Engineer: The target is a luciferase domain-containing protein from Bacillales: MTGSGGTALTEELLTWDGVTKHPHRYGGIEFQLNGKEIGHLHGNRLFDLLSPKSERDRWIEEGKARPHHMYPDSNWVSVYLNSEQDVTHAVEIARYKFERMQE

The starting minibinder is: SDEKILKKIKKIYKYLKEKSFGEIVKERNKEKLFKFIARIGRLISKASKSGNKEIRKEAKKLLKIFNKFLRFVRKAGYSEEFLDNLYGEIA

Predicted starting complex, target first:
């Protein structure tokens, strides 16, 4: 139906216990757990998330994420949400971080 | 206005291009450096979304040298946490 990438990602993440949605700068949406950011959307097609360097490097090597769209030297990664598989990758990456944040 | 945005972008570009990165860092404590970088990052983000083609072009130019500056800041010995937070403010 109207499931664009960002909408699909948002629907999934909000089913996770304790995850909330908030305004993010530049008109985006930010997902939080206990007041700490999991990641954020720019529009409906670009998901950014901060990971430790080893996780960042893994996701990039596996082809699931790209270096950040403006700051490629950072530990932030970008997932362009163009397909259902891209959303699946974003969910996997976000889930990995979400579980770490609960520890 | 477009004119004010373009003028600010060009001024910051000239500053970063002409002044040594070491001097820029040395002039500022950690908090002032964070704020300086955050303001530039926010400007670049706004300018990159402008309907004005010249502003978008100049923003890309500024982003290029800005990333060079950020690499210098990383090498200047700031912690990984500081850098992650800094990028988080402008990402």
């Amino acid at each position: 139906m109207t499931g664009s990438g960002g909408t699909a990602l948002t629907e999934e993440l909000l089913t996770w216990d304790g995850v909330t949605k908030h305004p993010h700068r530049y008109g985006g949406i930010e997902f939080q757990l206990n007041g700490k950011e999991i990641g954020h959307l720019h529009g409906n097609r670009l998901f950014d998330l901060l990971s430790p360097k080893s996780e960042r490097d893994r996701w990039i090597e596996e082809g699931k994420a790209r270096p950040h769209h403006m700051y490629p030297d950072s530990n932030w990664v970008s997932v362009y949400l163009n397909s259902e598989q891209d959303v699946t990758h974003a969910v996997e990456i976000a889930r990995y971080k979400f579980e770490r944040m609960q520890e | 206005s477009d004119e004010k945005i373009l003028k600010k972008i060009k001024k910051i570009y000239k500053y970063l291009k002409e002044k040594s990165f070491g001097e820029i860092v040395k002039e500022r404590n950690k908090e002032k450096l964070f704020k300086f970088i955050a303001r530039i990052g926010r400007l670049i983000s706004k300018a990159s979304k402008s309907g004005n083609k010249e502003i978008r072009k100049e923003a890309k130019k500024l982003l290029k040298i800005f990333n060079k500056f950020l690499r210098f800041v990383r090498k200047a010995g700031y912690s990984e946490e500081f850098l992650d937070n800094l990028y988080g403010e402008i990402a």

Where do they meet?

Analyst: The target presents strand residues, including Arg25, His42, Leu50 and Trp76, and loop residues, including Tyr26 and the stretch from His68 to Asn75. The binder faces them with helices 3, 4 and 5 and its terminal residue. All structures and binding outcomes here are computed, not measured. Each mutant is compared with the reference, the best design so far.

Engineer: In binder helix 4, Leu70 rests on target Tyr71, and Arg71 forms a salt bridge with target Asp73. Is predicted binding preserved, improved or reduced following L70Q/R71K?

Analyst: Greatly reduced, with no reliable pose. Glutamine is more polar than leucine, and lysine pairs with a carboxylate differently from arginine; either could matter.

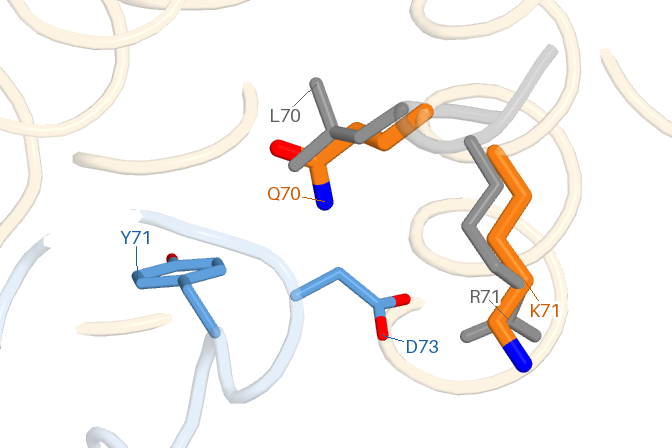
L70Q/R71K beside target Tyr71 and Asp73, with old side chains gray, new ones orange and target residues blue. In every panel, a dashed line is a polar contact in that particular model; the description keeps to bonds found in a majority of the models.

Engineer: Binder Leu63 touches target Met70 and Tyr71, Arg74 hydrogen-bonds to the target's Asp73 backbone, and Ile90 meets Tyr71. Does L63F/R74F/I90V leave the target bound more firmly in the model?

Analyst: No, far less firmly, and its placement is uncertain. Phenylalanine cannot supply arginine's side-chain hydrogen bond, though the reshaped hydrophobic contacts may also contribute.

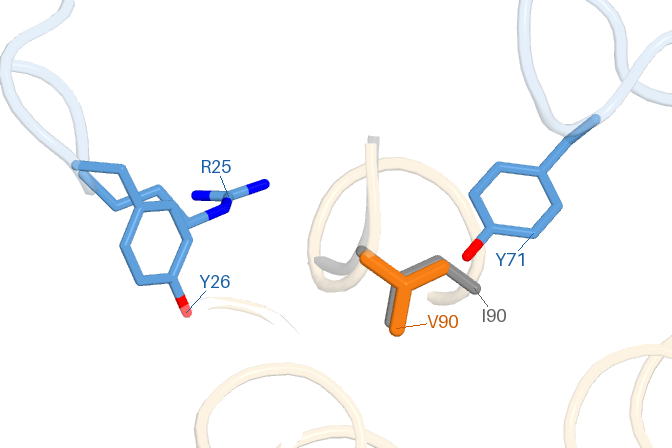
I90V with target Arg25, Tyr26 and Tyr71.

Engineer: Binder Glu89, in helix 5, hydrogen-bonds through its backbone to target Arg25. What is the predicted net effect of E89K?

Analyst: Essentially none, so the reference stays. Lysine only grazes Arg25, suggesting that the original bond is dispensable here.

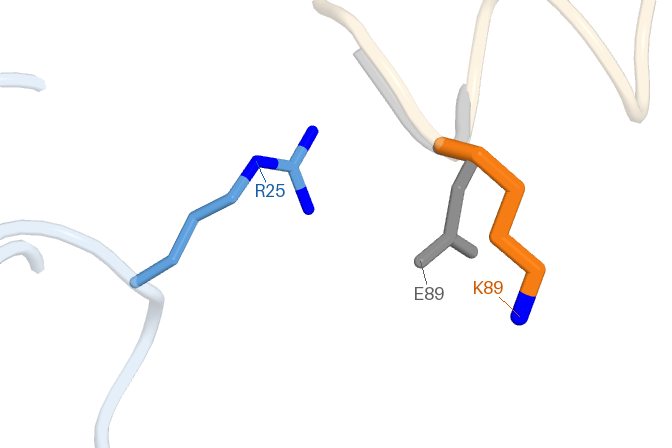
E89K with target Arg25.

Engineer: Binder Leu63 and Leu70 both touch target Tyr71, and Arg74 bonds to the target's Asp73 backbone. Does L63M/L70M/R74Q improve predicted recognition?

Analyst: No, it worsens. Gln74 keeps the bond and lies against Asp73, but Met63 retains only target Met70, and the methionine at binder position 70 finds no stable partner. Reduced packing around Tyr71 is a plausible cause.

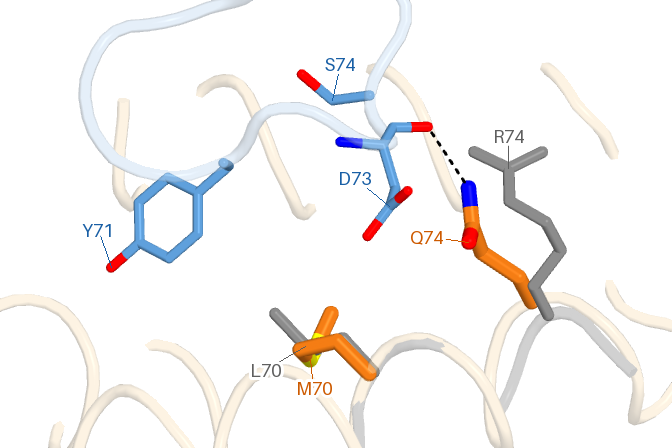
R74Q and L70M with target Tyr71, Asp73 and Ser74.

Engineer: Binder Ser45 touches target Tyr26, and Leu63 touches Met70 and Tyr71. The terminal Ala91 contacts target His68 and Trp76 and bonds through its backbone to His42. True or false: S45T/L63V/A91P is predicted to outperform the reference.

Analyst: False, it falls far short, without a dependable pose. Valine's shorter reach or proline's constrained backbone could be responsible, but the replacements aren't separated.

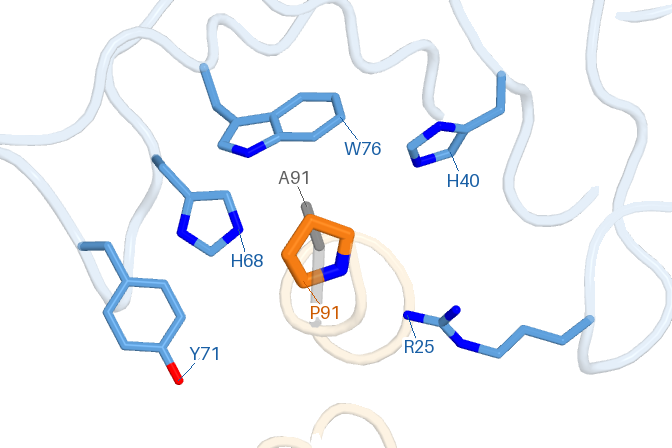
A91P with target Arg25, His40, His68, Tyr71 and Trp76.

Engineer: Binder Lys49, in helix 3, just brushes target Tyr26. Does K49M preserve, improve or reduce modelled binding?

Analyst: It preserves it, and the reference stands. Methionine settles against the ring, but that contact apparently adds little.

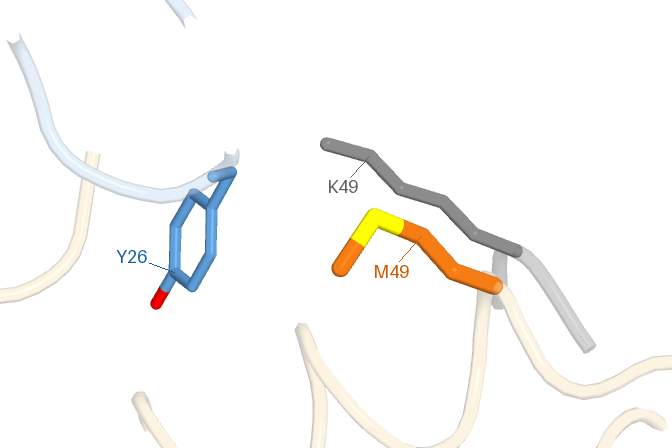
K49M with target Tyr26.

Engineer: Binder Ser45 meets target Tyr26, Ile90 meets Tyr71, and Ala91 meets His42, His68 and Trp76. Is S45R/I90F/A91P expected to hold the target more firmly?

Analyst: No, less firmly. Arg45 keeps Tyr26, reaches target Met70 and bonds to His42, while Phe90 stays on Tyr71. Pro91 touches His40 and Trp76, giving up His68 and the backbone bond to His42. Those losses may outweigh the additions.

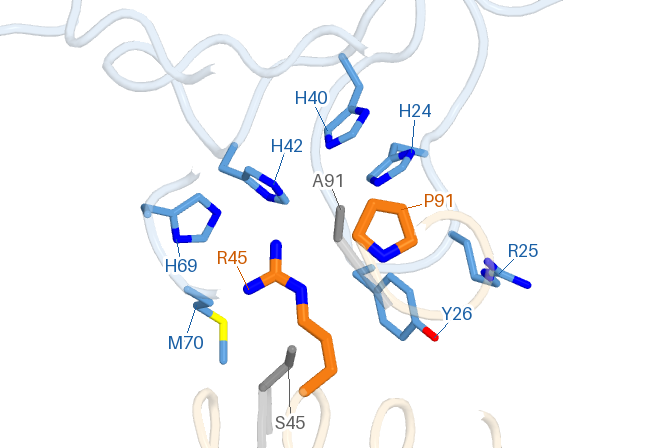
A91P and S45R with target His24, Arg25, Tyr26, His40, His42, His69 and Met70.

Engineer: Binder Gly41 grazes target Tyr71, Tyr87 lies against Tyr71 and Ser74, and Glu89's backbone bonds to Arg25. What does G41P/Y87L/E89D do to predicted binding overall?

Analyst: It brings a large net loss, and no convincing complex emerges. Proline may distort helix 3, and leucine lacks tyrosine's broad ring.

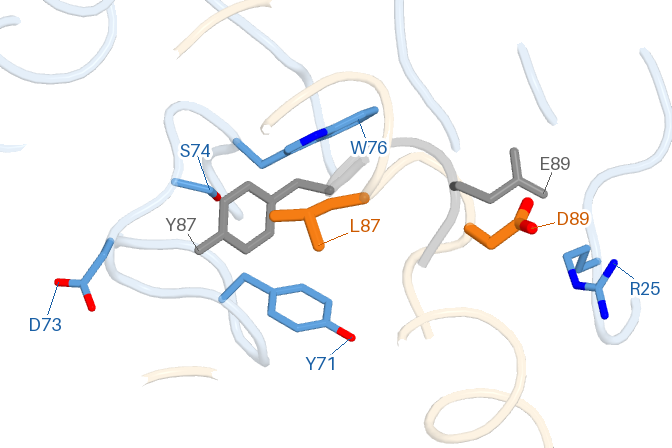
Y87L and E89D with target Arg25, Tyr71, Asp73, Ser74 and Trp76.

Engineer: Binder Leu70 touches target Tyr71, Glu80 hydrogen-bonds to Asn75, and Ala91 sits against His68 and Trp76. Does L70Q/E80N/A91G confer better recognition in the model?

Analyst: No, much worse, with the pose unresolved. Glycine removes the terminal methyl group and asparagine shortens the reach toward Asn75. L70Q again accompanies a large loss, but is never seen alone.

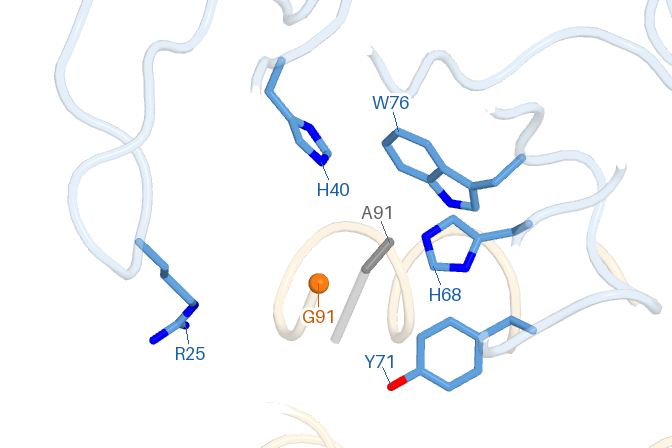
A91G with target Arg25, His40, His68, Tyr71 and Trp76.

Engineer: Binder Leu70 meets target Tyr71, binder Arg71 pairs with Asp73, and Glu89's backbone bonds to Arg25. True or false: L70F/R71N/E89G would beat the reference in predicted binding.

Analyst: False, it trails badly and has no trustworthy placement. Neutral asparagine cannot keep the salt bridge, and glycine may loosen helix 5.

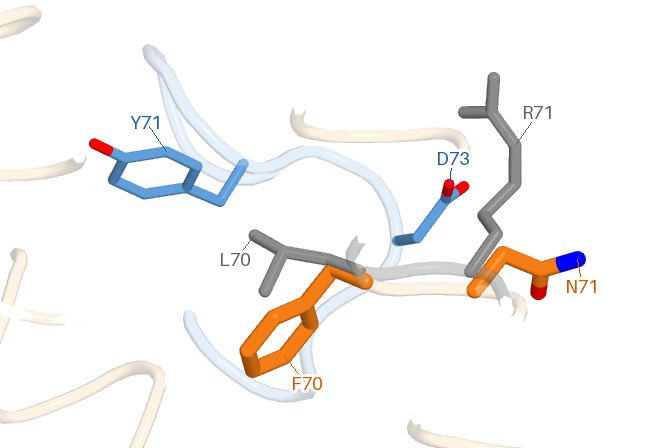
R71N and L70F with target Tyr71 and Asp73.

Engineer: Binder Tyr87 rests on target Tyr71 and Ser74. Is computed binding preserved, improved or reduced by Y87W?

Analyst: Reduced. Tryptophan touches target Leu50, Ser74 and Asn75 and bonds through its backbone to Trp76, but leaves Tyr71. Binder Lys49 gains a bond to Tyr26's backbone, while Asp84 loses Leu50. The larger ring seems to trade useful packing for less valuable contacts.

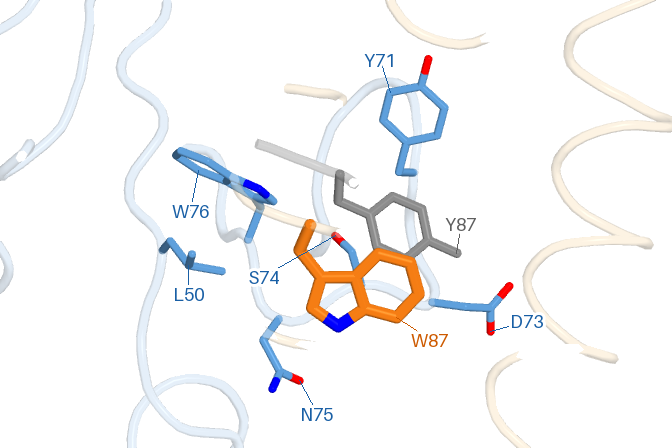
Y87W with target Leu50, Tyr71, Asp73, Ser74, Asn75 and Trp76.

Engineer: Binder Gly41 and Arg42 lightly touch target Tyr71 and Tyr26 respectively, and Glu80 bonds to Asn75. Is G41W/R42L/E80T predicted to grip more firmly?

Analyst: No, far less firmly, and the model cannot place it with confidence. Tryptophan may not fit where glycine sat, although the other replacements could contribute.

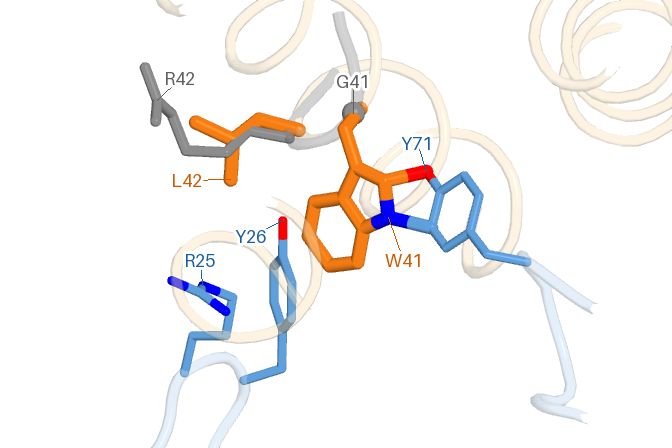
G41W and R42L with target Arg25, Tyr26 and Tyr71.

Engineer: With binder Gly41 only skimming target Tyr71, what is the predicted net effect of G41M alone?

Analyst: A net loss. Methionine does contact Tyr71, but binder Ala91 loses target His68. Bulk here may shift how the binder sits.

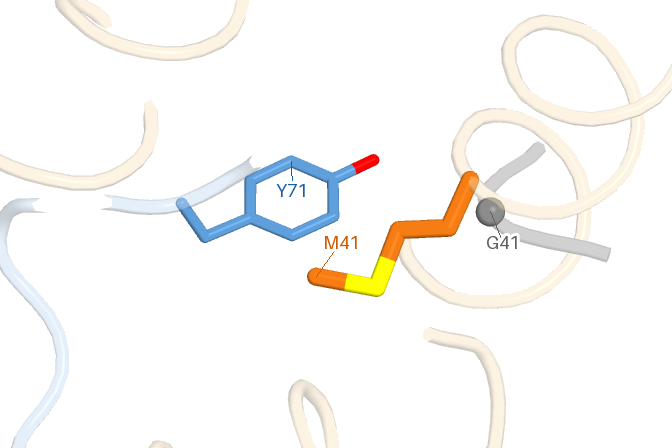
G41M with target Tyr71.

Engineer: Binder Asn67 bonds to the target's Met70 backbone, Asp84 touches Leu50 and bonds to Asn75, and Tyr87 meets Tyr71 and Ser74. Does N67F/D84F/Y87L improve modelled recognition?

Analyst: No, it worsens sharply, leaving no credible pose. All the new side chains are nonpolar, so lost hydrogen bonds may matter, as may the missing tyrosine ring.

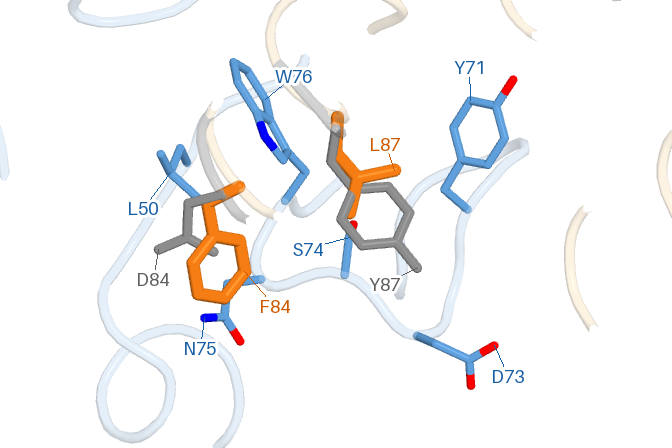
D84F and Y87L, laid onto the earlier design's pose, with target Leu50, Tyr71, Asp73, Ser74, Asn75 and Trp76.

Engineer: In binder helix 3, Ala38 has no lasting target contact and Ser45 touches target Tyr26. True or false: A38V/S45T is expected to outperform the reference.

Analyst: True, and it becomes the reference. Thr45 touches both Tyr26 and target Met70, perhaps helped by its extra methyl, while Val38 stays off the target. Binder Arg42 now contacts Arg25, Lys49 contacts Tyr26, and Glu89 forms a salt bridge with Arg25, although Leu70 loses Tyr71 and Ala91 loses His68. Neither replacement can be credited alone, and S45T also appeared in the much poorer S45T/L63V/A91P.

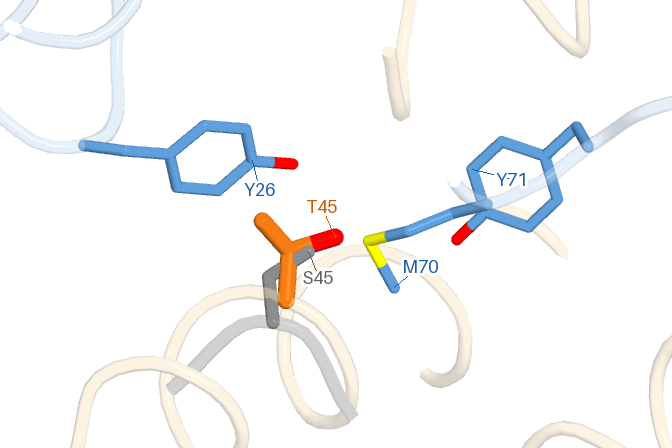
S45T with target Tyr26, Met70 and Tyr71.

Engineer: Binder Lys46 grazes target Tyr26, Phe69 has no regular target partner, and Gly88's backbone bonds to Arg25. Is predicted binding preserved, improved or reduced on adding K46F/F69L/G88N?

Analyst: Improved, so these carry forward too. Phe46 lies against Tyr26, Asn88 keeps the backbone bond and adds a bond to target Trp76, and Leu69 remains out of contact. Binder Ser48, Lys49 and Tyr87 gain target Met70, His42 and Asp73 respectively, while Asp84 loses Leu50 and Asn75, and Glu89 its salt bridge. The new aromatic and polar contacts may both help.

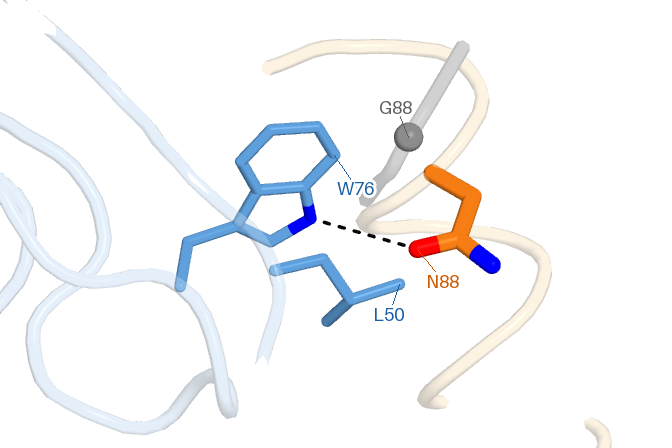
G88N with target Leu50 and Trp76.

Engineer: Binder Arg42 now rests on target Tyr26, close to the like-charged Arg25, and Phe66 touches Tyr71. Does R42S/F66Y bind more firmly in the predictions?

Analyst: No, far less firmly. Serine removes the like-charge pairing but hardly reaches Tyr26. Tyr66 still touches Tyr71, yet binder Gly41 and Thr45 lose hydrogen bonds to that residue, and Ser48 loses Met70. Either the shorter side chain or the added hydroxyl could unsettle helix 3.

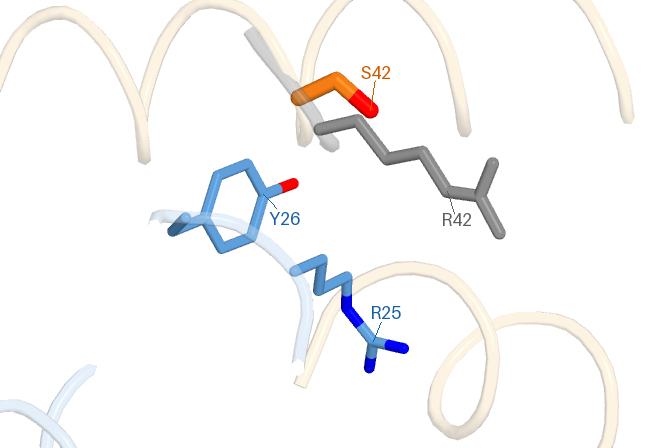
R42S with target Arg25 and Tyr26.

Engineer: In the reference, binder Ala91 touches target His68 and Trp76, with a backbone bond to Arg25. What is the computed net effect of A91Y?

Analyst: A net gain, making it the new reference. Tyrosine contacts target His42, His68, His69, Met70, Tyr71 and Trp76, hydrogen-bonds to His69, and bonds through its backbone to His24. Binder Glu80 and Asp84 regain Asn75 and Tyr87 reaches Trp76, though Gly41 loses its bond to Tyr71, Thr45 loses Met70 and Phe46 loses Tyr26. The ring probably fills a histidine-rich pocket that alanine leaves largely empty.

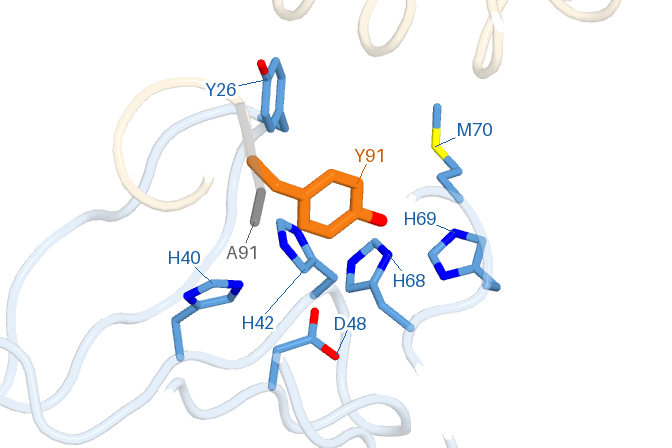
A91Y with target Tyr26, His40, His42, Asp48, His68, His69 and Met70.

Engineer: Which design is best overall?

Analyst: The one carrying A38V/S45T/K46F/F69L/G88N/A91Y, predicted to bind far better than the start, with a confidently modelled interface: SDEKILKKIKKIYKYLKEKSFGEIVKERNKEKLFKFIVRIGRLITFASKSGNKEIRKEAKKLLKIFNKLLRFVRKAGYSEEFLDNLYNEIY

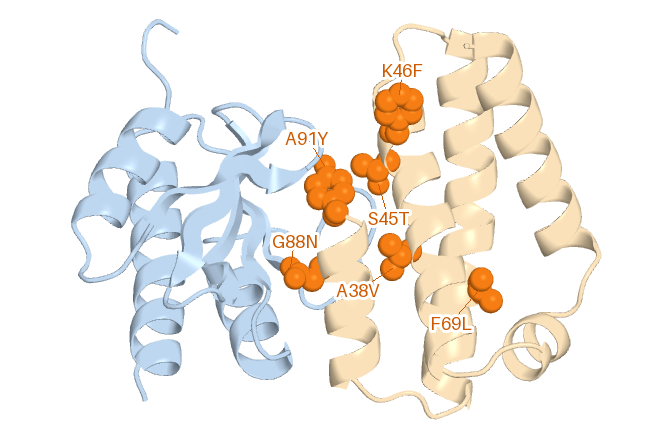
The whole final complex, with the target pale blue, the binder pale orange and side chains that differ from the start as orange spheres.

Engineer: What does this target want from a binder?

Analyst: The predictions favor hydrophobic and aromatic packing around target Met70 and Tyr71, supplied by binder Leu63, Phe66, Tyr87 and Ile90. Tyrosine at binder position 91, combining a ring with a hydrogen-bonding group, is the clearest individual gain.

The best design surrounds this core with polar partners: binder Asn67 for the target's Met70 backbone, Arg71 and Arg74 for Asp73, Glu80 and Asp84 for Asn75, and the end of helix 5 for Arg25. Binder Thr45 bridges target Tyr26 and Tyr71. The evidence for these comes mostly from contacts and combined replacements, while positions 49 and 89 tolerated methionine and lysine in the starting design.

The predictions argue against bulk at binder position 41 and tryptophan at 87. Less certainly, they disfavor proline or glycine at 91 and trading the polar partners for hydrophobic ones. Above all, they caution against adding contacts at the expense of the packing on target Tyr71.